Side-chain changes in a minibinder against GrlR

A tryptophan on a loop stands out in this site, which is otherwise made mostly of strands bearing glycines, isoleucines and assorted polar residues. The target is GrlR, a negative regulator of type III secretion from Xanthomonas euvesicatoria, and the binder is a three-helix protein of 73 residues. All interfaces here were modelled, and the effects on binding were predicted from those models rather than measured.

Target sequence: MNGIYSVDFIVSDVSDWGDGIITIYNGLFSGGDRAYTYHGRLSDEGGELKGKVIVRKWSAVTTSVHPGLDNYELDVSGTIVDGQLNFRGAVAGMPDLEIVGHLRTEILI

Starting binder: SEERVLELLRYLLKELPKSKNPGYFNYMFKIVKLIRKFKRIMASPDPDPDEISKVLREIEEAIQELLEEIESQ

Folding the sequences together gives this model.
């Protein structure tokens, strides 16, 4: 699954959405969008991808996804269906805030 | 060539986690748009070889620009 992916997601607590680009290389997960960077590691656990992702705001010109949430950790899980990864992420310390989305393959390497 | 692009992409993806510059998203966005353009050209009924060569060269150049940005940190 090494490659470049596009990602789109919806934040459950607010009517907000985002799209970004993610690279995966040997389980290392790197990416970003206009507002945030994402870094983490994914592992395959019985056909389900799981991991932790650190999210940091990098752009001063964009508003935060949630007030006061500029740097946070996600507990992420997802499954691959037809070359797409459907995922959800729970924000550590904010149990009502869930991020749901999917990765679309741009190119495998 | 496609093989050269794939070689550069593998190298880029290996080096990206070392970057501390959050601005690399703009470079990655450009690369993805060019990859999508390449895929559209290849999906056409009669792909123009000159367009194929041009977009592959553009992808290589965009990857090199990002690699240079990463190495300058």
């Amino acid at each position: 699954m090494n490659g470049i992916y596009s990602v789109d997601f919806i934040v459950s607590d607010v009517s907000d959405w985002g799209d970004g680009i993610i690279t995966i290389y040997n389980g290392l997960f790197s990416g970003g969008d206009r507002a945030y960077t994402y870094h983490g590691r994914l592992s395959d656990e019985g056909g389900e991808l799981k991991g932790k992702v650190i999210v940091r705001k990098w752009s001063a010109v964009t508003t935060s996804v949630h007030p006061g949430l500029d740097n946070y950790e996600l507990d992420v899980s997802g499954t691959i269906v037809d070359g797409q990864l459907n995922f959800r992420g729970a924000v550590a310390g904010m149990p009502d805030l869930e991020i749901v989305g999917h990765l679309r393959t741009e190119i495998l390497i | 060539s496609e093989e050269r692009v794939l070689e550069l992409l593998r190298y880029l993806l290996k080096e990206l986690p070392k970057s501390k510059n959050p601005g690399y998203f703009n470079y990655m966005f450009k690369i993805v748009k060019l990859i999508r353009k390449f895929k559209r050209i290849m999906a056409s009924p009669d792909p123009d070889p000159d367009e194929i060569s041009k977009v592959l060269r553009e992808i290589e150049e965009a990857i090199q620009e990002l690699l240079e940005e990463i190495e300058s940190q």

Each design was made from the best design so far and compared with it.

1. P17A replaced a proline in the binder's first helix that only grazed target L28 and S30. Predicted binding was stronger, and the change was carried forward. The alanine rested against target Y25, although binder P22 lost its packing against target W58 and binder Y24 lost a hydrogen bond to the target's G31 backbone. Alanine suits a helix better than proline, which may have let this stretch settle against the strands.

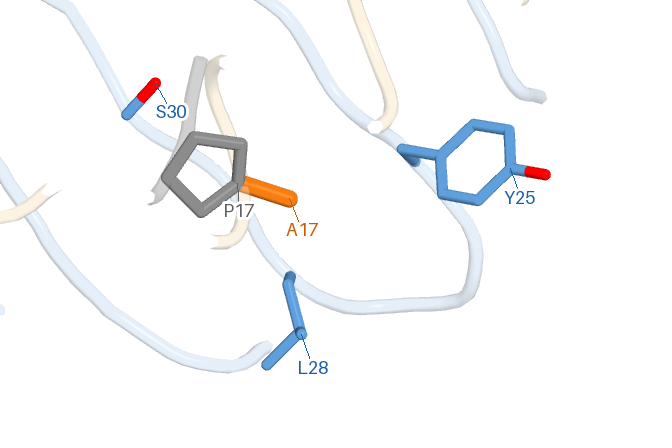
P17A with target Y25, L28 and S30, showing the old side chain in gray, the new one in orange and target residues in blue. In every panel, a dashed line is a polar contact in that particular model; a bond that most other predictions lack is treated as absent in the text.

2. L6M altered a first-helix leucine just within reach of target I107, L108 and I109. Predicted affinity was about the same, so leucine stayed. Methionine leaned on target I109, and binder R36 gained a hydrogen bond to target S6, but these additions apparently mattered little.

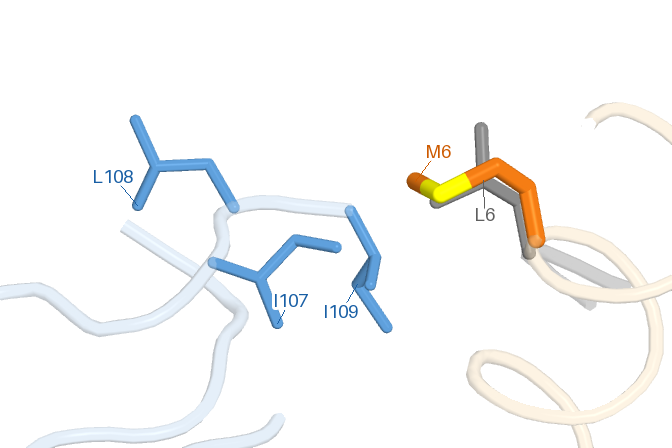
L6M beside target I107, L108 and I109.

3. P22L, M28F and V32I came together in the second helix. On the target, the proline had brushed T37 and W58, the methionine had covered I4, I21 and T23, and the valine had met I21 and E106. Predicted binding was far weaker, and all three were dropped. Binder L22 only skimmed target T37 and H39, the phenylalanine kept the methionine's partners, and the isoleucine added target I4. Binder L16 came off target T23, suggesting that the added bulk propped the binder up, though no single change can be blamed.

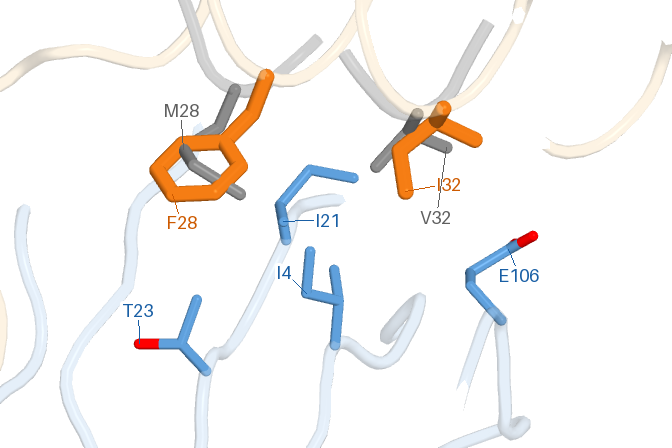
M28F and V32I with target I4, I21, T23 and E106.

4. S72A changed a third-helix serine with no lasting hold on the target. It left predicted binding essentially unchanged and was not kept. The alanine also stayed clear of the interface. Elsewhere, binder K20 and P22 settled against target H39 and W58 respectively, without evident benefit.

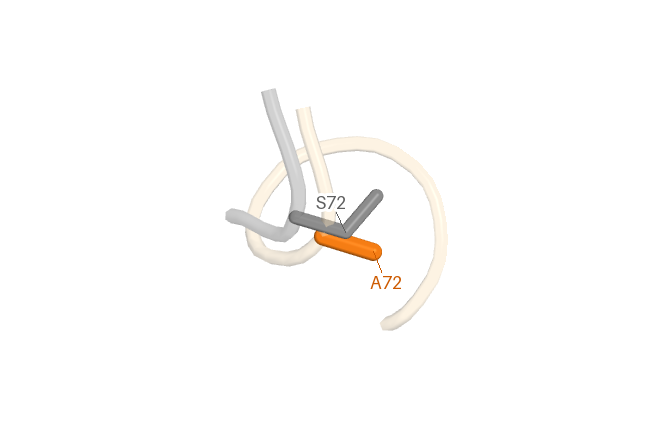
S72A, with no target residue near enough to draw.

5. F25K put a lysine in place of the second-helix phenylalanine that lay across target G20, I21, G32, D33 and R34. The change was expected to hurt badly and was discarded. Lysine found no stable partner, the binder shifted position, and its L16 left target T23. Glycines leave backbone exposed for a nonpolar side chain to cover, a job that probably suits a flexible, charged one poorly.

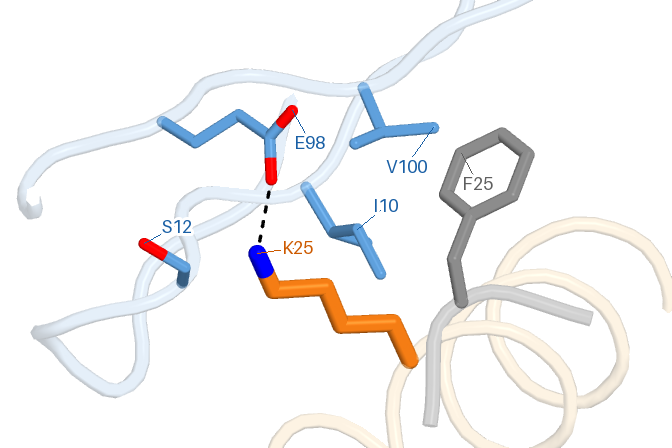
F25K, with the old binder overlaid on the new pose and target I10, S12, E98 and V100 drawn.

6. The next design combined L9M, F25Y and V32A. The leucine had touched target I107 and I109, the phenylalanine the patch around target G20 and G32, and the valine target I21 and E106. Predicted affinity was lower, so none was retained. Methionine added target I4, and binder R36 hydrogen-bonded to target S6. However, tyrosine lost target G20 and I21, and alanine hardly reached the valine's partners. Thinner coverage of target I21 is one possible cause.

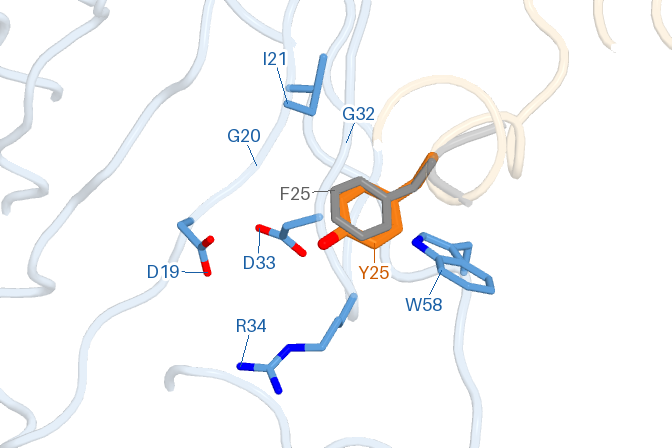
F25Y among target G20, I21, G32, D33, R34 and W58.

7. L13M swapped a first-helix leucine nestled among target G3, I4, T23, Y25 and I109. Binding was predicted to be weaker, and leucine remained. Methionine missed target I4, and binder L16 lost target T23, though binder K20 and P22 gained packing on target H39 and W58. A branched side chain probably fills this hollow better than a linear one.

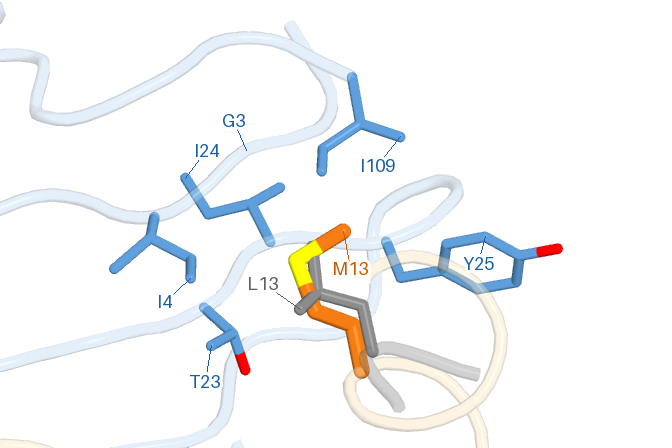
L13M with target G3, I4, T23, Y25 and I109.

8. L13S, L16Q and V32N made nonpolar positions polar. Binder L13 had filled that hollow, L16 had lain on target T23 with a backbone hydrogen bond to target S30, and V32 had met target I21 and E106. Predicted affinity was far lower, and the set was rejected. Serine kept only target Y25, glutamine hydrogen-bonded to target T23, and asparagine retained the valine's partners. The new hydrogen bond presumably could not repay the loss of buried nonpolar surface.

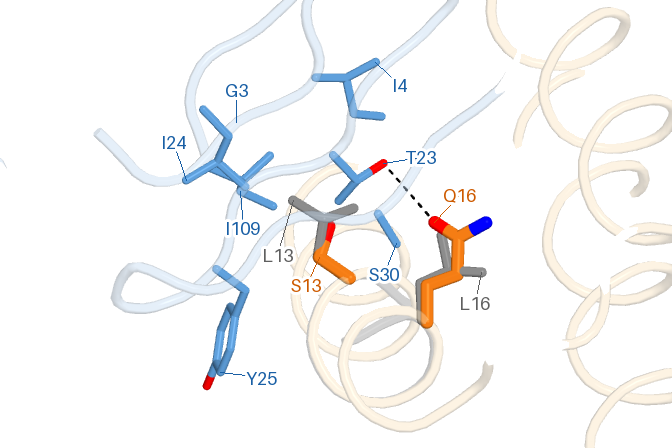
L13S and L16Q near target I4, T23, Y25, S30 and I109.

9. K14E, K20P and F25I spanned the first helix, the following loop and the second helix. Binder K14 had rested on target Y25, K20 had grazed target H39, and F25 had covered the glycine-rich patch. Predicted binding was stronger, making this the best design so far. Glutamate kept target Y25, proline sat against target H39, and isoleucine met target G32, D33 and W58. Binder P22 also closed onto target T37 and W58. A stiffer loop and a more compact nonpolar side chain may have improved the fit by the tryptophan, but their shares cannot be separated.

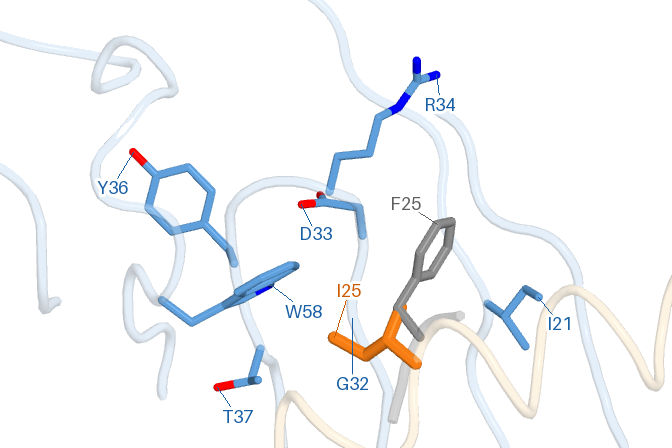
F25I with target I21, G32, D33, R34, T37 and W58.

10. L16A shortened the binder leucine lying on target T23. This was expected to hurt and was not adopted. Alanine made only faint contact with target T23 and S30, while binder M28 picked up T23. With the neighboring side chains unchanged, leucine's reach seemed necessary to span the gap.

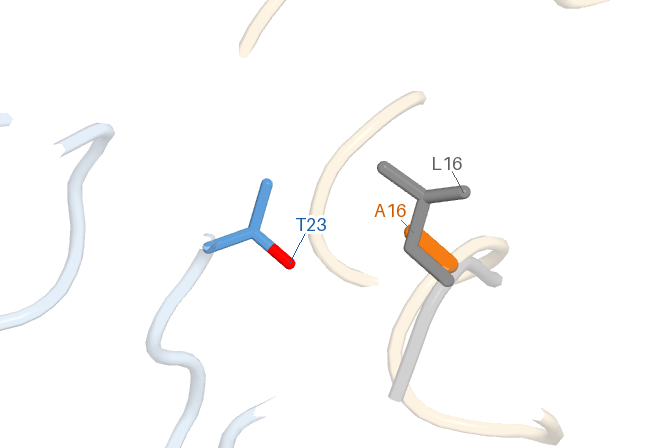
L16A beside target T23.

11. Y27P replaced a second-helix tyrosine that had no regular target partner. Predicted affinity barely moved, and tyrosine stayed. Proline had no partner either, though binder F29 gained target G20. Proline often disrupts helices, and the contacts do not explain why it was tolerated here.

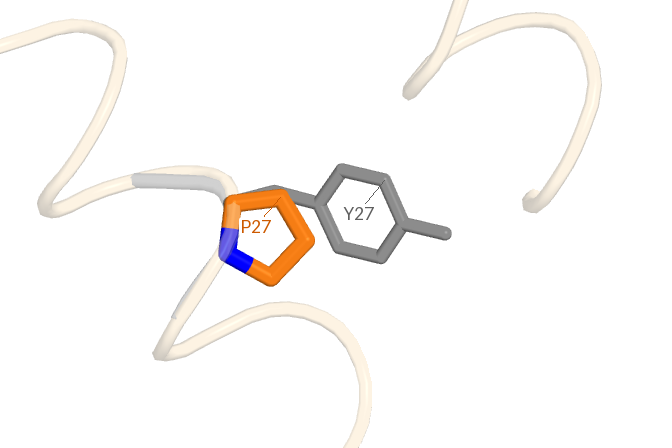
Y27P, with no target residue close enough to show.

12. F29W enlarged a second-helix aromatic residue resting on target I21. Predicted binding was much the same, so the change was left out. Tryptophan covered target G20 as well as I21, suggesting spare room here but little reward for filling it.

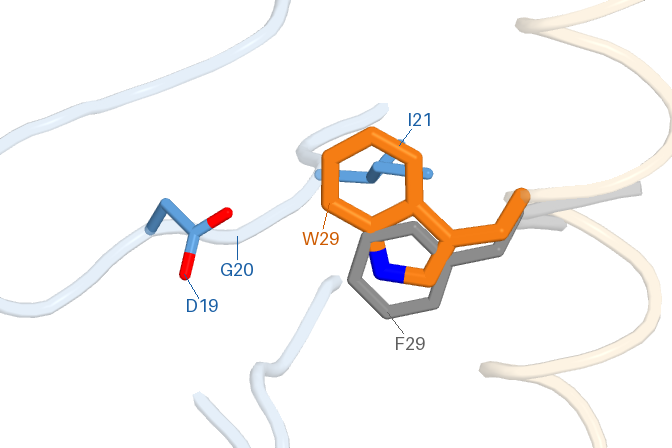
F29W with target D19, G20 and I21.

13. F29W returned alongside N26A and E65K. Of the old residues, only the phenylalanine had a consistent partner, target I21. The combination lowered predicted affinity and was set aside. Tryptophan spread over target D19, G20 and I21, the other new residues stayed off the target, and binder I25 lost target W58. Since F29W alone was neutral, the cost probably came from the other changes or their interplay with it.

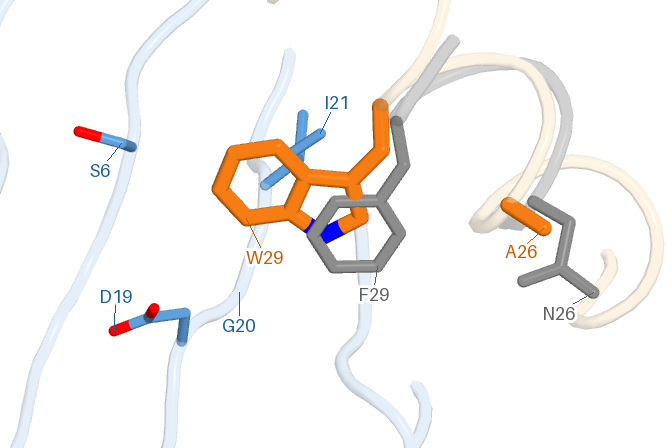
F29W and N26A near target S6, D19, G20 and I21.

14. L13V, L16A and I52V trimmed the leucine in the hollow, the leucine on target T23, and a third-helix isoleucine outside the interface. Predicted binding held about level, and the best design so far stood. Binder V13 kept all the leucine's partners, A16 reached target T23, and A17 made backbone hydrogen bonds to target T23 and S30. Binder L9 and A17 lost packing on target I109 and L28 respectively. Perhaps shrinking both leucines let the helix sit closer, offsetting the cost of L16A alone.

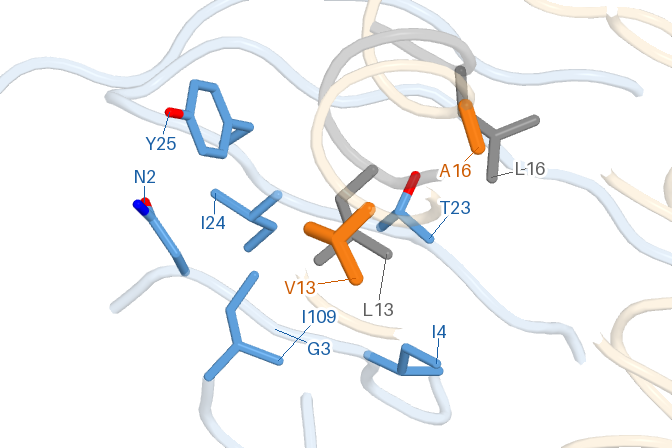
L13V and L16A with target G3, I4, T23, Y25 and I109.

15. L6M was tried in the updated binder, where the leucine still only skirted target I107, L108 and I109. Again it made no real difference to predicted affinity and was not kept. Methionine met target I109 as before, a contact probably too peripheral to matter.

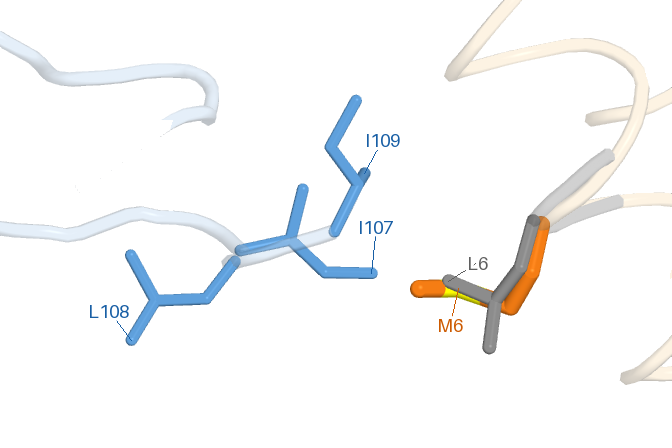
L6M next to target I107, L108 and I109.

16. P22M replaced the second-helix proline seated against target T37 and W58. Predicted binding weakened, so proline was retained. Methionine lost W58 and scarcely reached T37. The compact ring probably fitted against the tryptophan in a way that a long, flexible chain could not.

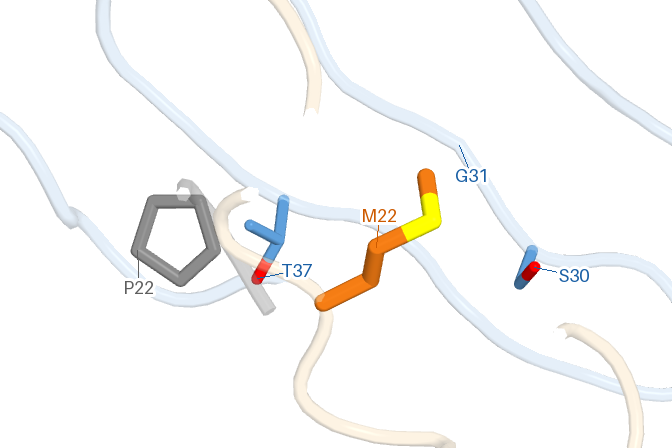
P22M, with the old binder overlaid on the new pose and target S30, G31 and T37 drawn.

17. I35V removed a carbon from the second-helix isoleucine touching target I107. It was expected neither to help nor to hurt, and isoleucine stayed. Valine still reached I107, as did binder L6, so either branched residue appeared adequate.

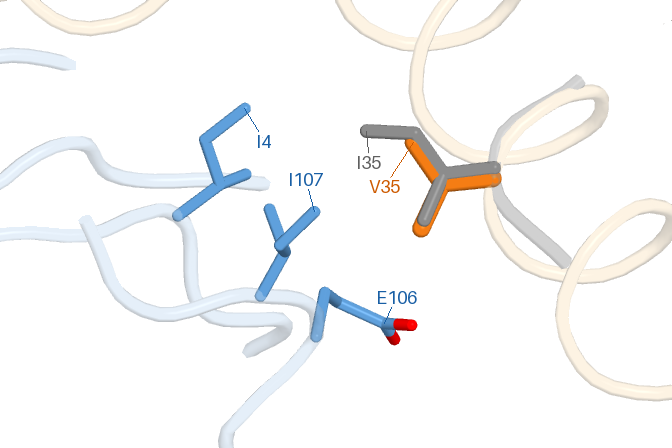
I35V with target I4, E106 and I107.

18. R10Y, P20N and M28F were made together. The arginine had hydrogen-bonded to target Y25 and lain along I109, the proline had met target H39, and the methionine had covered target I4 and I21. Predicted affinity was far lower, and the changes were discarded. The binder could not be placed reliably, so no new contacts can be described. M28F also featured in design 3, which makes crowding a suspect, but it was never tested alone.

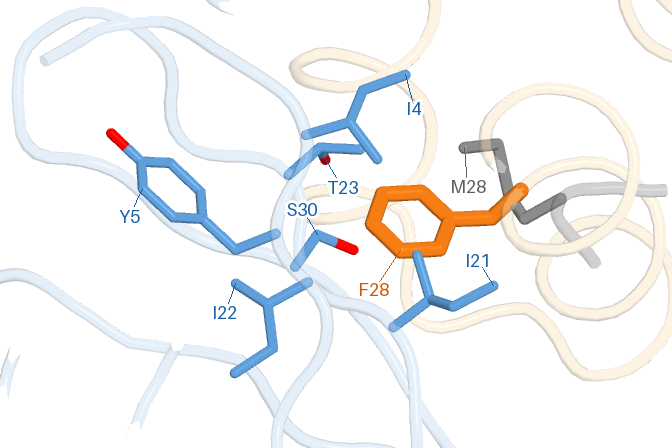
M28F, with the variant overlaid on the earlier pose near target I4, I21, T23 and S30.

19. L13A, I25T and F29H changed the leucine in the hollow, the isoleucine on target G32, D33 and W58, and the phenylalanine on target I21. Predicted binding was weaker, and none was kept. Alanine held only target Y25, and threonine only target D33. Histidine touched target D19 and I21 and hydrogen-bonded to the D19 backbone, while binder L6 and L9 gained target I107 and I4 respectively. The lost nonpolar packing likely outweighed these gains.

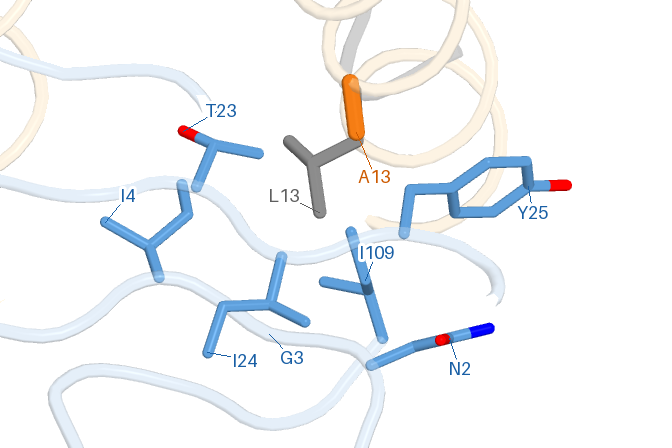
L13A among target G3, I4, T23, Y25 and I109.

The best overall was design 9, carrying K14E, P17A, K20P and F25I. Its predicted binding was far stronger than that of the starting binder, and its interface was modelled with confidence.

Final binder: SEERVLELLRYLLEELAKSPNPGYINYMFKIVKLIRKFKRIMASPDPDPDEISKVLREIEEAIQELLEEIESQ

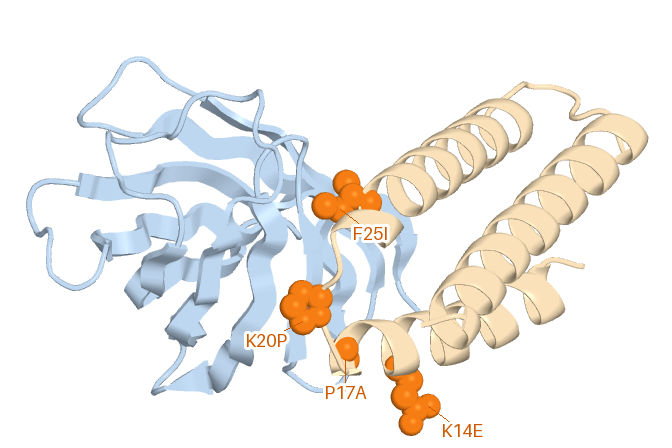
The final complex, with the target in pale blue, the binder in pale orange and side chains that differ from the start as orange spheres.

For this target, the predictions favored closely fitted nonpolar side chains on two helices. In the binder's first helix, that meant a branched residue at 13 for the hollow by target I4 and Y25, leucine at 16 unless its neighbor at 13 also shrank, and alanine at 17. Near target H39 and W58, they favored proline at binder position 22 and, as part of a combined change, proline at 20 and isoleucine at 25. Binder M28, F29 and V32 covered target I21, while binder L9 and I35 covered target I107. Binder R10 hydrogen-bonded to target Y25, and binder R36 and K39 formed salt bridges with target E106, though none of these polar contacts was tested in isolation.

The predictions argued against lysine at binder position 25 and methionine at 13 or 22. Less certainly, because the changes came in groups, they disfavored tiny or polar residues at 13 and 32, hydroxyl-bearing ones at 25, and phenylalanine at 28. Extra contact at positions 6 and 29 brought no predicted gain.